# How a nanobody meets an SsgA family regulator

What should a binder do with one acidic side chain on an otherwise mostly greasy surface? That glutamate is the most distinctive feature of the site below. It belongs to an SsgA family sporulation and cell division regulator from an unclassified Kitasatospora, and the sequence shown may be one domain of it.

Target sequence: MTTRTRVTTAVTAELLLPDAVRLPVRSTWRYDCGDPFAVHVDFDVEPGISEHWTFSRDLLAEGLDVPAGYGDVLIEPEAGHQHVLLILRGVDGSTAVLRAGCAGLQEFLRRSFAGVPSGGEQYRADLDEWIRAALDNGGLDSGGQTPSSHR

Starting nanobody: EVQLVESGGGLVQAGDSLRLSCTASGRTLSHRHMAWFRQAPGKEREFVSVIIPGFGYTDYADSVRGRFSISADSAKNTVYLQMNSLKPEDTAVYYCAVLRPGQLSGSYTDENVDHWGQGTQVTVSS

Structure prediction before any mutation:
Amino acid sequence: MTTRTRVTTAVTAELLLPDAVRLPVRSTWRYDCGDPFAVHVDFDVEPGISEHWTFSRDLLAEGLDVPAGYGDVLIEPEAGHQHVLLILRGVDGSTAVLRAGCAGLQEFLRRSFAGVPSGGEQYRADLDEWIRAALDNGGLDSGGQTPSSHR
Amino acid sequence: EVQLVESGGGLVQAGDSLRLSCTASGRTLSHRHMAWFRQAPGKEREFVSVIIPGFGYTDYADSVRGRFSISADSAKNTVYLQMNSLKPEDTAVYYCAVLRPGQLSGSYTDENVDHWGQGTQVTVSS
């Protein structure tokens, strides 16, 4: 039986717009032990158009408890800790603010940490690279693959 | 604790420009919601502008939008308020503030403030 950790959770969010307008946005949160330090989220902003974001799992975990930010991502819990603000700076310099429920994100993180505990990420990443090499994936053209320079 | 020191206030004439500075000590400003408020004589203190340094998020009260510009220099731990086309009704004590996080409502009051500066007087004569 494989214990490969892959977690997917749908979390309803709101895009906060000027003049107190709130637009419901579906968000799909993913964690895969093959990229054990990161979480991936897709925001469905329009039919057929999703905005993809990748950032630290630890940043998300911290941001659900206390304000936390790194790079273009700032995560701030609201008073009462029922919702969180996601403040995202796009490549064009614009800023998007999303409001999401903490319970769904806490469950997402709990599942991810059950599979790859905090502090165990480096071992998992190194193991995945070793398994790929041992299974002769290194014999394939790696032009589209990232070398193991970030271990 | 953070300490906020405002500077740059003074007496100017209508139509002039003035730049206020607010320097923080004790903590970095890069993830803080930093704001300017003002209190005119006999009036309630009111929100002027907000910035999240490093993120480029800014907002303004309608009364100053297009005339005032907020900016930050994270290396100097300083927030600026550039005030252009000043009017006599802009006369007030201007306060720098750190806002409590998790609030981007666009409407701010004293209850949203975690820490206040001492204030700097701006007087605009006609």

Residues are numbered sequentially along each chain shown, not by an antibody scheme. The glutamate is the target's E76. Around it lie the target's L74, L85, I87 and V97, with P67 and G69 toward one edge and R89 and T95 nearby. In the starting model, the binder's H33 hydrogen-bonds to E76, and so does the backbone of its G102. The backbones of G54 and F55 bond to the target's R89 and T95.

Every structure and binding outcome here is calculated, not measured, and only experiment could confirm it.

## 1. I52→V

The binder's I52, in the second CDR loop, rests against the target's L74 and I87. The change to valine keeps the side chain greasy but makes it slightly smaller. Were the binder to carry I52→V, how would it fare against the current lead, which for now is the starting design?

Likely much worse. The model can't settle V52 into a trustworthy position, so there are no new contacts to read. Perhaps the smaller side chain fills the space beside L74 and I87 less well, though that seems a modest cause for so large a predicted loss. The lead stays as it is.

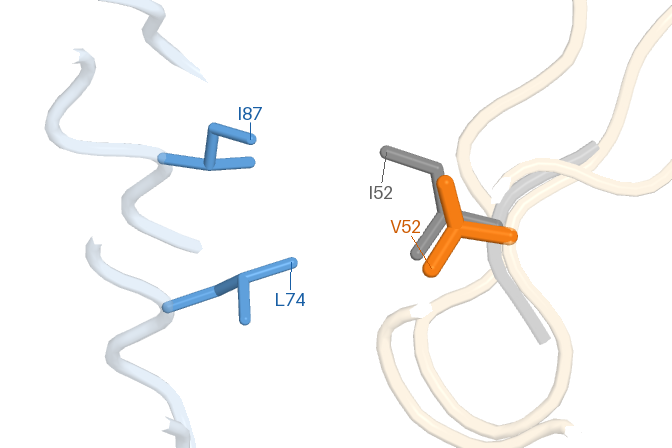
The I52→V change laid onto the earlier design's pose, near the target's L74 and I87, with the old side chain gray, the new one orange and the target's residues blue. The close-ups each come from a single predicted structure, whose polar contacts are dashed; some don't hold up in repeat predictions, and the text doesn't count them.

## 2. Y57→K

Y57, also in the binder's second CDR loop, lies against the target's T95. Lysine swaps its aromatic ring for a flexible, positively charged chain. Does Y57→K improve the predicted affinity for the target?

No, predicted affinity drops sharply. The mutant yields no reliable placement at the site. A likely reason is the loss of the flat ring, which a lysine chain can't replace. The starting design remains the lead.

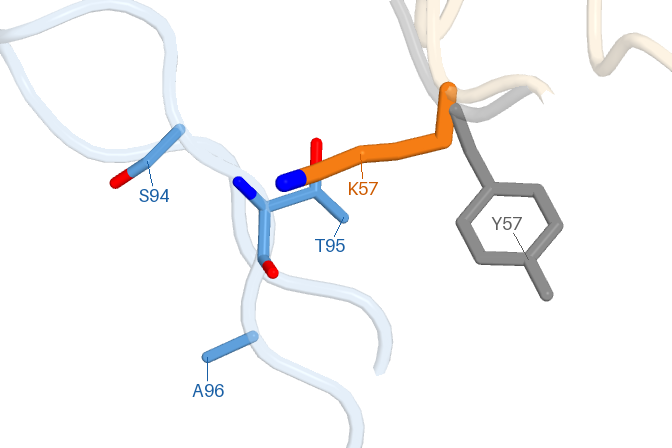
The Y57→K change laid onto the earlier design's pose, with the target's S94, T95 and A96.

## 3. H31→N

H31, in the first CDR loop, touches the target's G69 and L74. Asparagine is smaller and still polar, but has no ring. Would this mutant be expected to bind better or worse than the current lead?

Better, by prediction. N31 still touches L74 but gives up G69, so the contacts alone don't explain the gain. Perhaps a compact polar side chain simply sits more comfortably here. The change is kept, and the lead now carries N31.

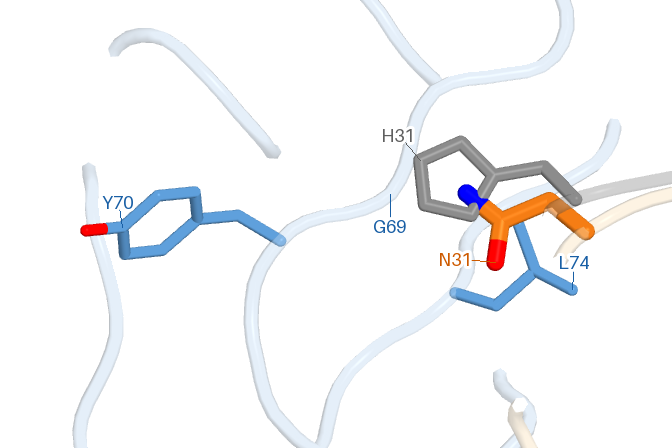
The H31→N change beside the target's G69, Y70 and L74.

## 4. F55→I

F55, in the second CDR loop, makes the broadest contact of any binder side chain, in the new lead spanning the target's D72, V73, L74, I87 and R89. Isoleucine is greasy too, but smaller and not aromatic. Is F55→I a neutral change as far as predicted binding goes?

No, it is expected to be strongly detrimental. The predicted complex loses its definition, and I55 can't be assigned contacts. The probable reason is size: isoleucine can't cover what a phenylalanine ring covers. The lead keeps F55.

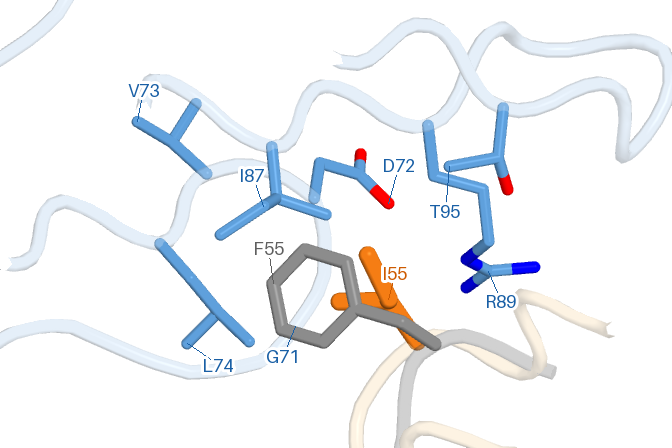
The F55→I change, with the target's G71, D72, V73, L74, I87, R89 and T95.

## 5. H33→N

Now back to that glutamate. The binder's H33, in the first CDR loop, both hydrogen-bonds to E76 and lies against it. Asparagine can also form hydrogen bonds, but it is smaller and has no ring. Suppose someone claims that this mutant and the current lead should bind about equally. True or false?

False; the mutant is predicted to bind far worse. No dependable arrangement emerges for N33. Hydrogen-bonding ability alone seems not to be enough, and the bulk of the histidine ring probably matters as well. The lead is unchanged.

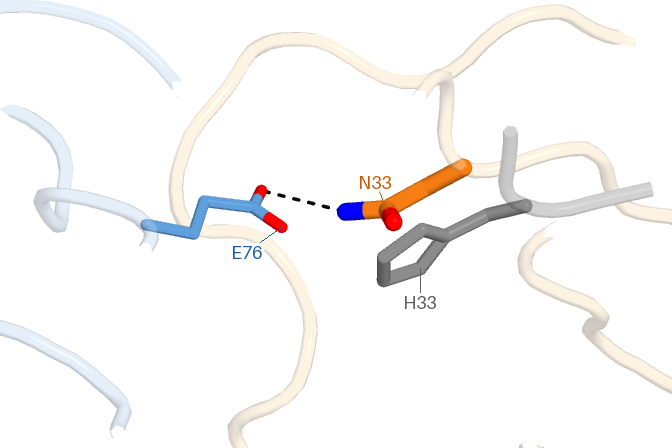
The H33→N change beside the target's E76.

## 6. F55→L with G102→L

Two changes arrive together. F55 covers the target's D72, V73, L74, I87 and R89, while G102, in the third CDR loop, uses its backbone to hydrogen-bond to E76. Both become leucine. Were the binder to carry the pair, how would it fare against the current lead?

Likely much worse. Neither leucine lands in a position the model trusts. One change removes an aromatic ring and the other adds bulk where there was none, and either could be responsible. This mutant can't tell us which. Neither change is kept.

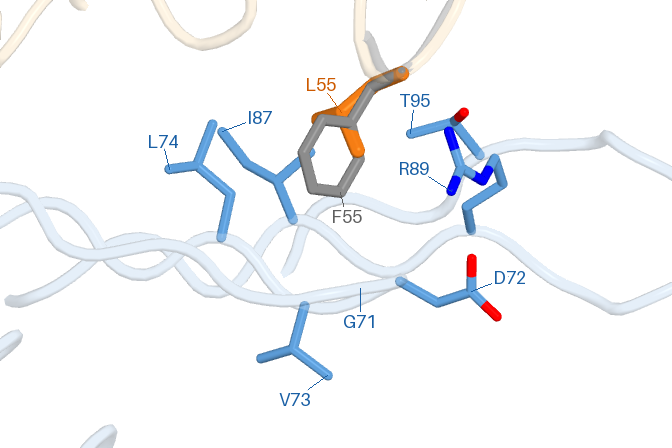
The F55→L change laid onto the earlier design's pose, with the target's G71, D72, V73, L74, I87, R89 and T95.

## 7. G102→K

Here G102 changes alone. Its backbone bonds to the acidic E76, and lysine would bring a positive charge close by. Does G102→K improve the predicted affinity?

No, predicted affinity falls steeply. K102 comes back without a credible pose. Opposite charges attract, but that doesn't appear to rescue the mutant; the likelier story is that this tight spot has little room for a side chain. The lead keeps its glycine.

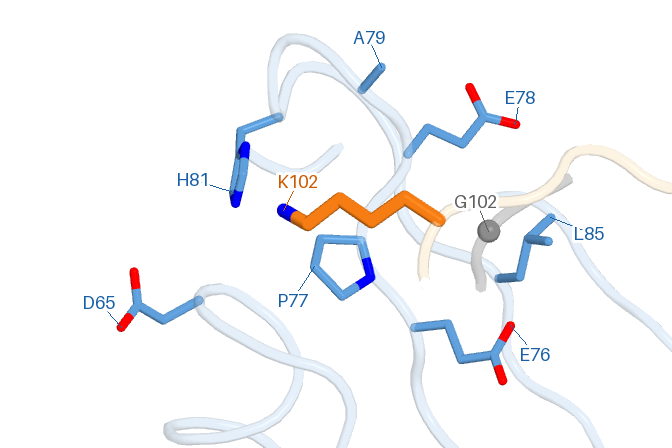
The G102→K change laid onto the earlier design's pose, with the target's D65, E76, P77, E78, A79, H81 and L85.

## 8. T28→S with N112→D

What about residues that don't reach the target? T28, in the first CDR loop, and N112, in the third, have no steady contact with it. Serine is slightly smaller than threonine, and aspartate gives N112's position a negative charge. Would this double mutant be expected to bind better or worse than the current lead?

Better, by prediction. Yet S28 and D112 make no steady target contact either, so the interface offers no explanation, and the two changes can't be separated. Both are carried forward.

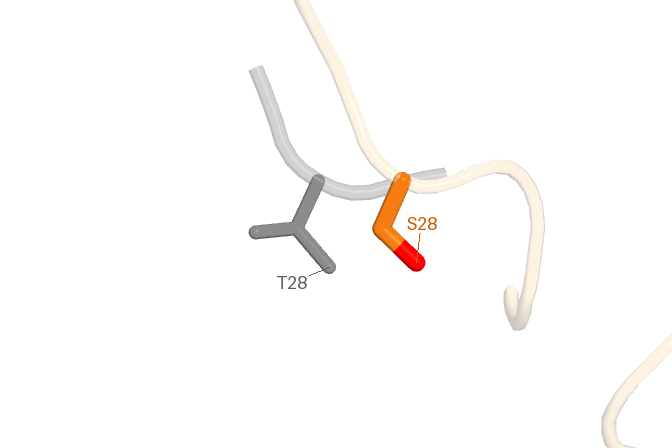
The T28→S change, with no target residue close enough to be drawn.

## 9. N31→L with D59→E

The lead's N31 touches the target's L74, while D59, in the second CDR loop, has no steady target contact. Leucine would put a greasy side chain beside a greasy one, and glutamate is a slightly longer acid than aspartate. Is the pair neutral for predicted binding?

No, it is expected to be severely detrimental. The model offers no firm position for L31 or E59. Losing polarity at position 31 may be the trouble, but D59→E came along too, so the cause stays open. N31 and D59 remain.

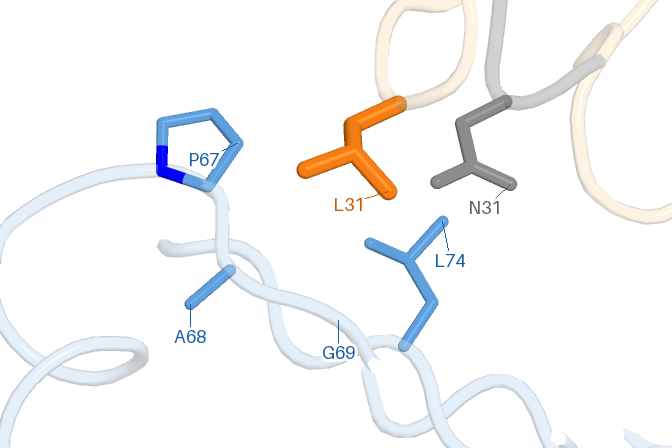
The N31→L change beside the target's P67, A68, G69 and L74.

## 10. H33→K

H33 bonds to E76 and lies against it. Lysine brings a full positive charge to meet the glutamate's negative one. True or false: this mutant and the current lead should bind about equally?

False; the mutant is predicted to do far worse. The binding pose dissolves into uncertainty. As with asparagine, the ring is gone, and charge doesn't seem to make up for it. The lead keeps H33.

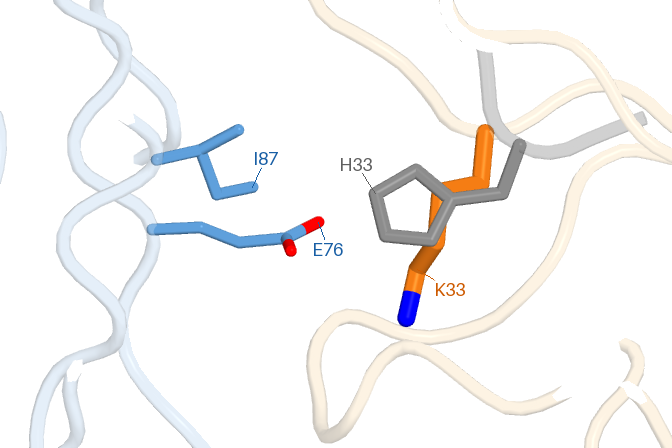
The H33→K change, with the target's E76 and I87.

## 11. P101→D

P101, in the third CDR loop, rests on the target's P67 and E76. Aspartate replaces a compact, uncharged ring with a negative charge. Were the binder to carry P101→D, how would it fare against the current lead?

Likely much worse. D101 has no placement worth reading contacts from. The simplest inference is repulsion, since the change sets one acid near another, E76. The proline stays.

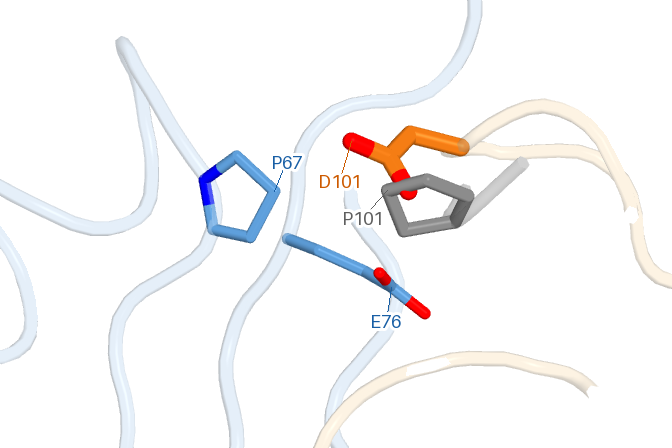
The P101→D change beside the target's P67 and E76.

## 12. S105→G

S105, in the third CDR loop, has no steady target contact. Glycine removes its side chain and makes the backbone more flexible. Does S105→G improve the predicted affinity?

Yes, predicted affinity improves. G105 touches nothing on the target, and elsewhere I52 loosens from I87 and Y57 from T95. The contacts therefore don't account for the gain; added loop flexibility is only a possibility. The lead now carries G105.

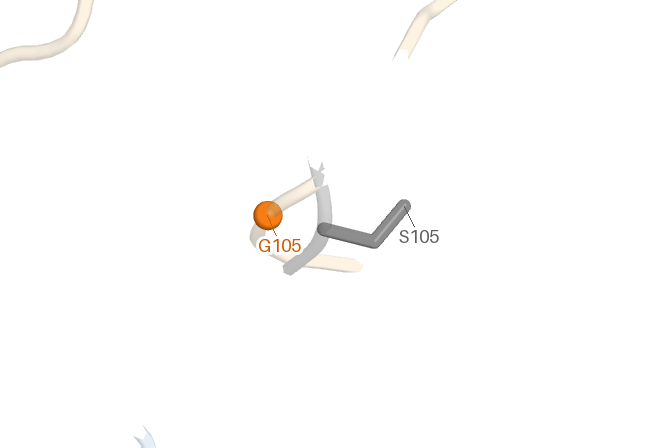
The S105→G change, with no target residue close enough to be drawn.

## 13. Y57→I

In this lead, Y57 lies against the target's V97. Isoleucine is greasy, as V97 is, but lacks the aromatic ring. Would this mutant be expected to bind better or worse than the current lead?

Far worse, by prediction. I57 can't be located with any assurance. Lysine failed here and now a greasy residue does too, which suggests that the tyrosine's ring matters more than greasiness alone. Y57 stays.

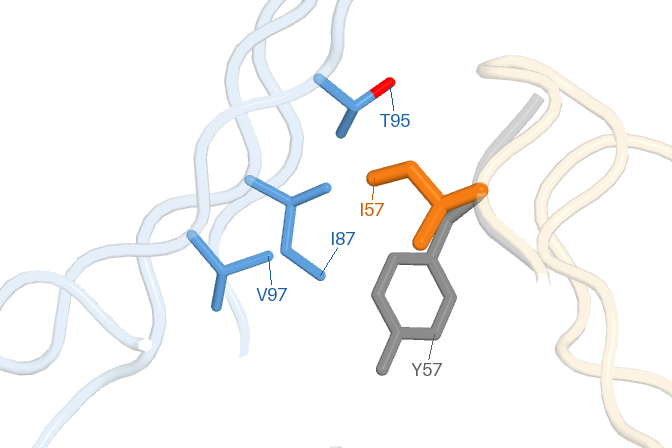
The Y57→I change laid onto the earlier design's pose, with the target's I87, T95 and V97.

## 14. I52→P with L104→N

I52 now only grazes the target's L74 and I87. L104, in the third CDR loop, nestles against L85, I87 and V97. Proline is rigid, and asparagine is polar. Is this pair neutral for predicted binding?

No, it is expected to be heavily detrimental. Neither new residue gets a convincing position. A polar side chain among three greasy ones is a plausible culprit, but so is the proline, and the pair alone can't decide. Both changes are dropped.

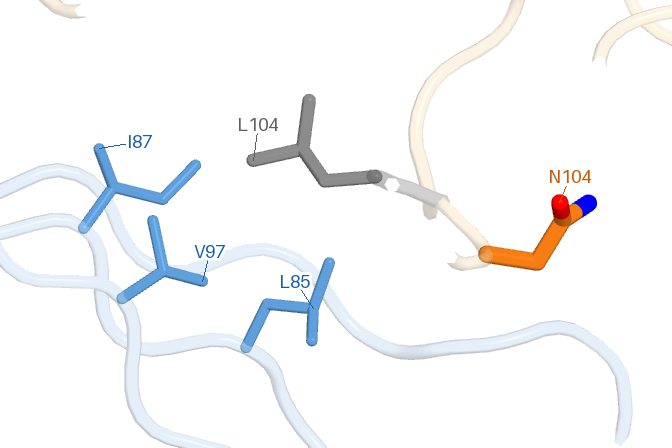
The L104→N change laid onto the earlier design's pose, with the target's L85, I87 and V97.

## 15. I52→P

Now the proline comes alone, with L104 left intact. I52 still has only its light touch on L74 and I87. True or false: this mutant and the current lead should bind about equally?

False; the mutant is predicted to bind far worse. P52 leaves the model without a clear answer on pose. Proline's rigidity may disturb the loop. So this change is enough to cause a large predicted loss by itself, while the effect of L104→N remains unknown. I52 stays.

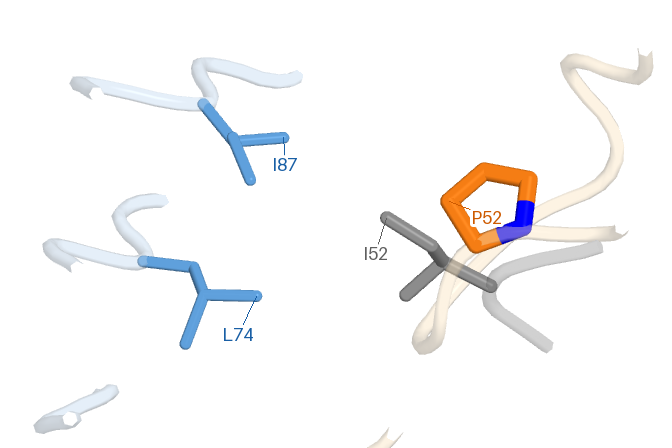
The I52→P change laid onto the earlier design's pose, with the target's L74 and I87.

## 16. G102→P

G102's backbone still bonds to E76. Proline adds a ring and stiffens the chain. Were the binder to carry G102→P, how would it fare against the current lead?

Likely much worse. Once more, the model finds no pose it can stand behind. Like lysine, proline adds bulk where glycine has none, and that probably costs the close approach to E76. The lead keeps G102.

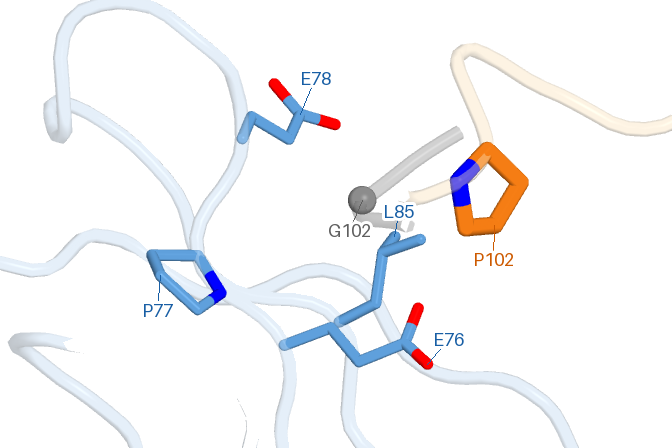
The G102→P change laid onto the earlier design's pose, with the target's E76, P77, E78 and L85.

## Where the lead ends up

The overall best is the mutant from the twelfth question, carrying H31→N, T28→S, N112→D and S105→G. It is predicted to bind far better than the starting design, though the model is only moderately confident in its interface.

Final design: EVQLVESGGGLVQAGDSLRLSCTASGRSLSNRHMAWFRQAPGKEREFVSVIIPGFGYTDYADSVRGRFSISADSAKNTVYLQMNSLKPEDTAVYYCAVLRPGQLGGSYTDEDVDHWGQGTQVTVSS

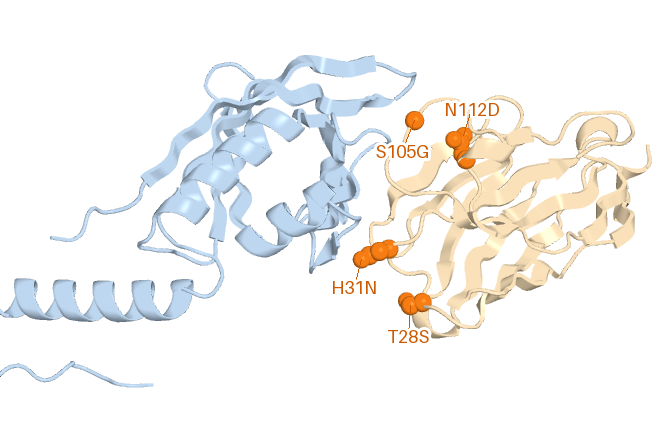
The whole final complex, with the target pale blue, the binder pale orange and the side chains that differ from the start shown as orange spheres.

## What does this target want from a binder?

The predictions favor a histidine at 33 to meet the target's E76; neither asparagine nor lysine replaces it. They favor glycine at 102, where the backbone bonds to E76 and both lysine and proline fail alone. Proline suits 101, and an acid there is best avoided.

On the greasy side, they favor aromatic rings at 55 and 57. Isoleucine fails at both, and lysine fails at 57. Isoleucine at 52 is worth keeping despite its light touch, since valine and proline both do badly. Leucine at 104 fits its greasy neighbors, but asparagine was tried there only alongside a harmful change.

At 31, small and polar looks better than histidine; leucine's failure came with a second change, so that lesson is softer. Finally, the gains involving positions 28, 112 and 105 arise away from the target, and the contacts don't say why.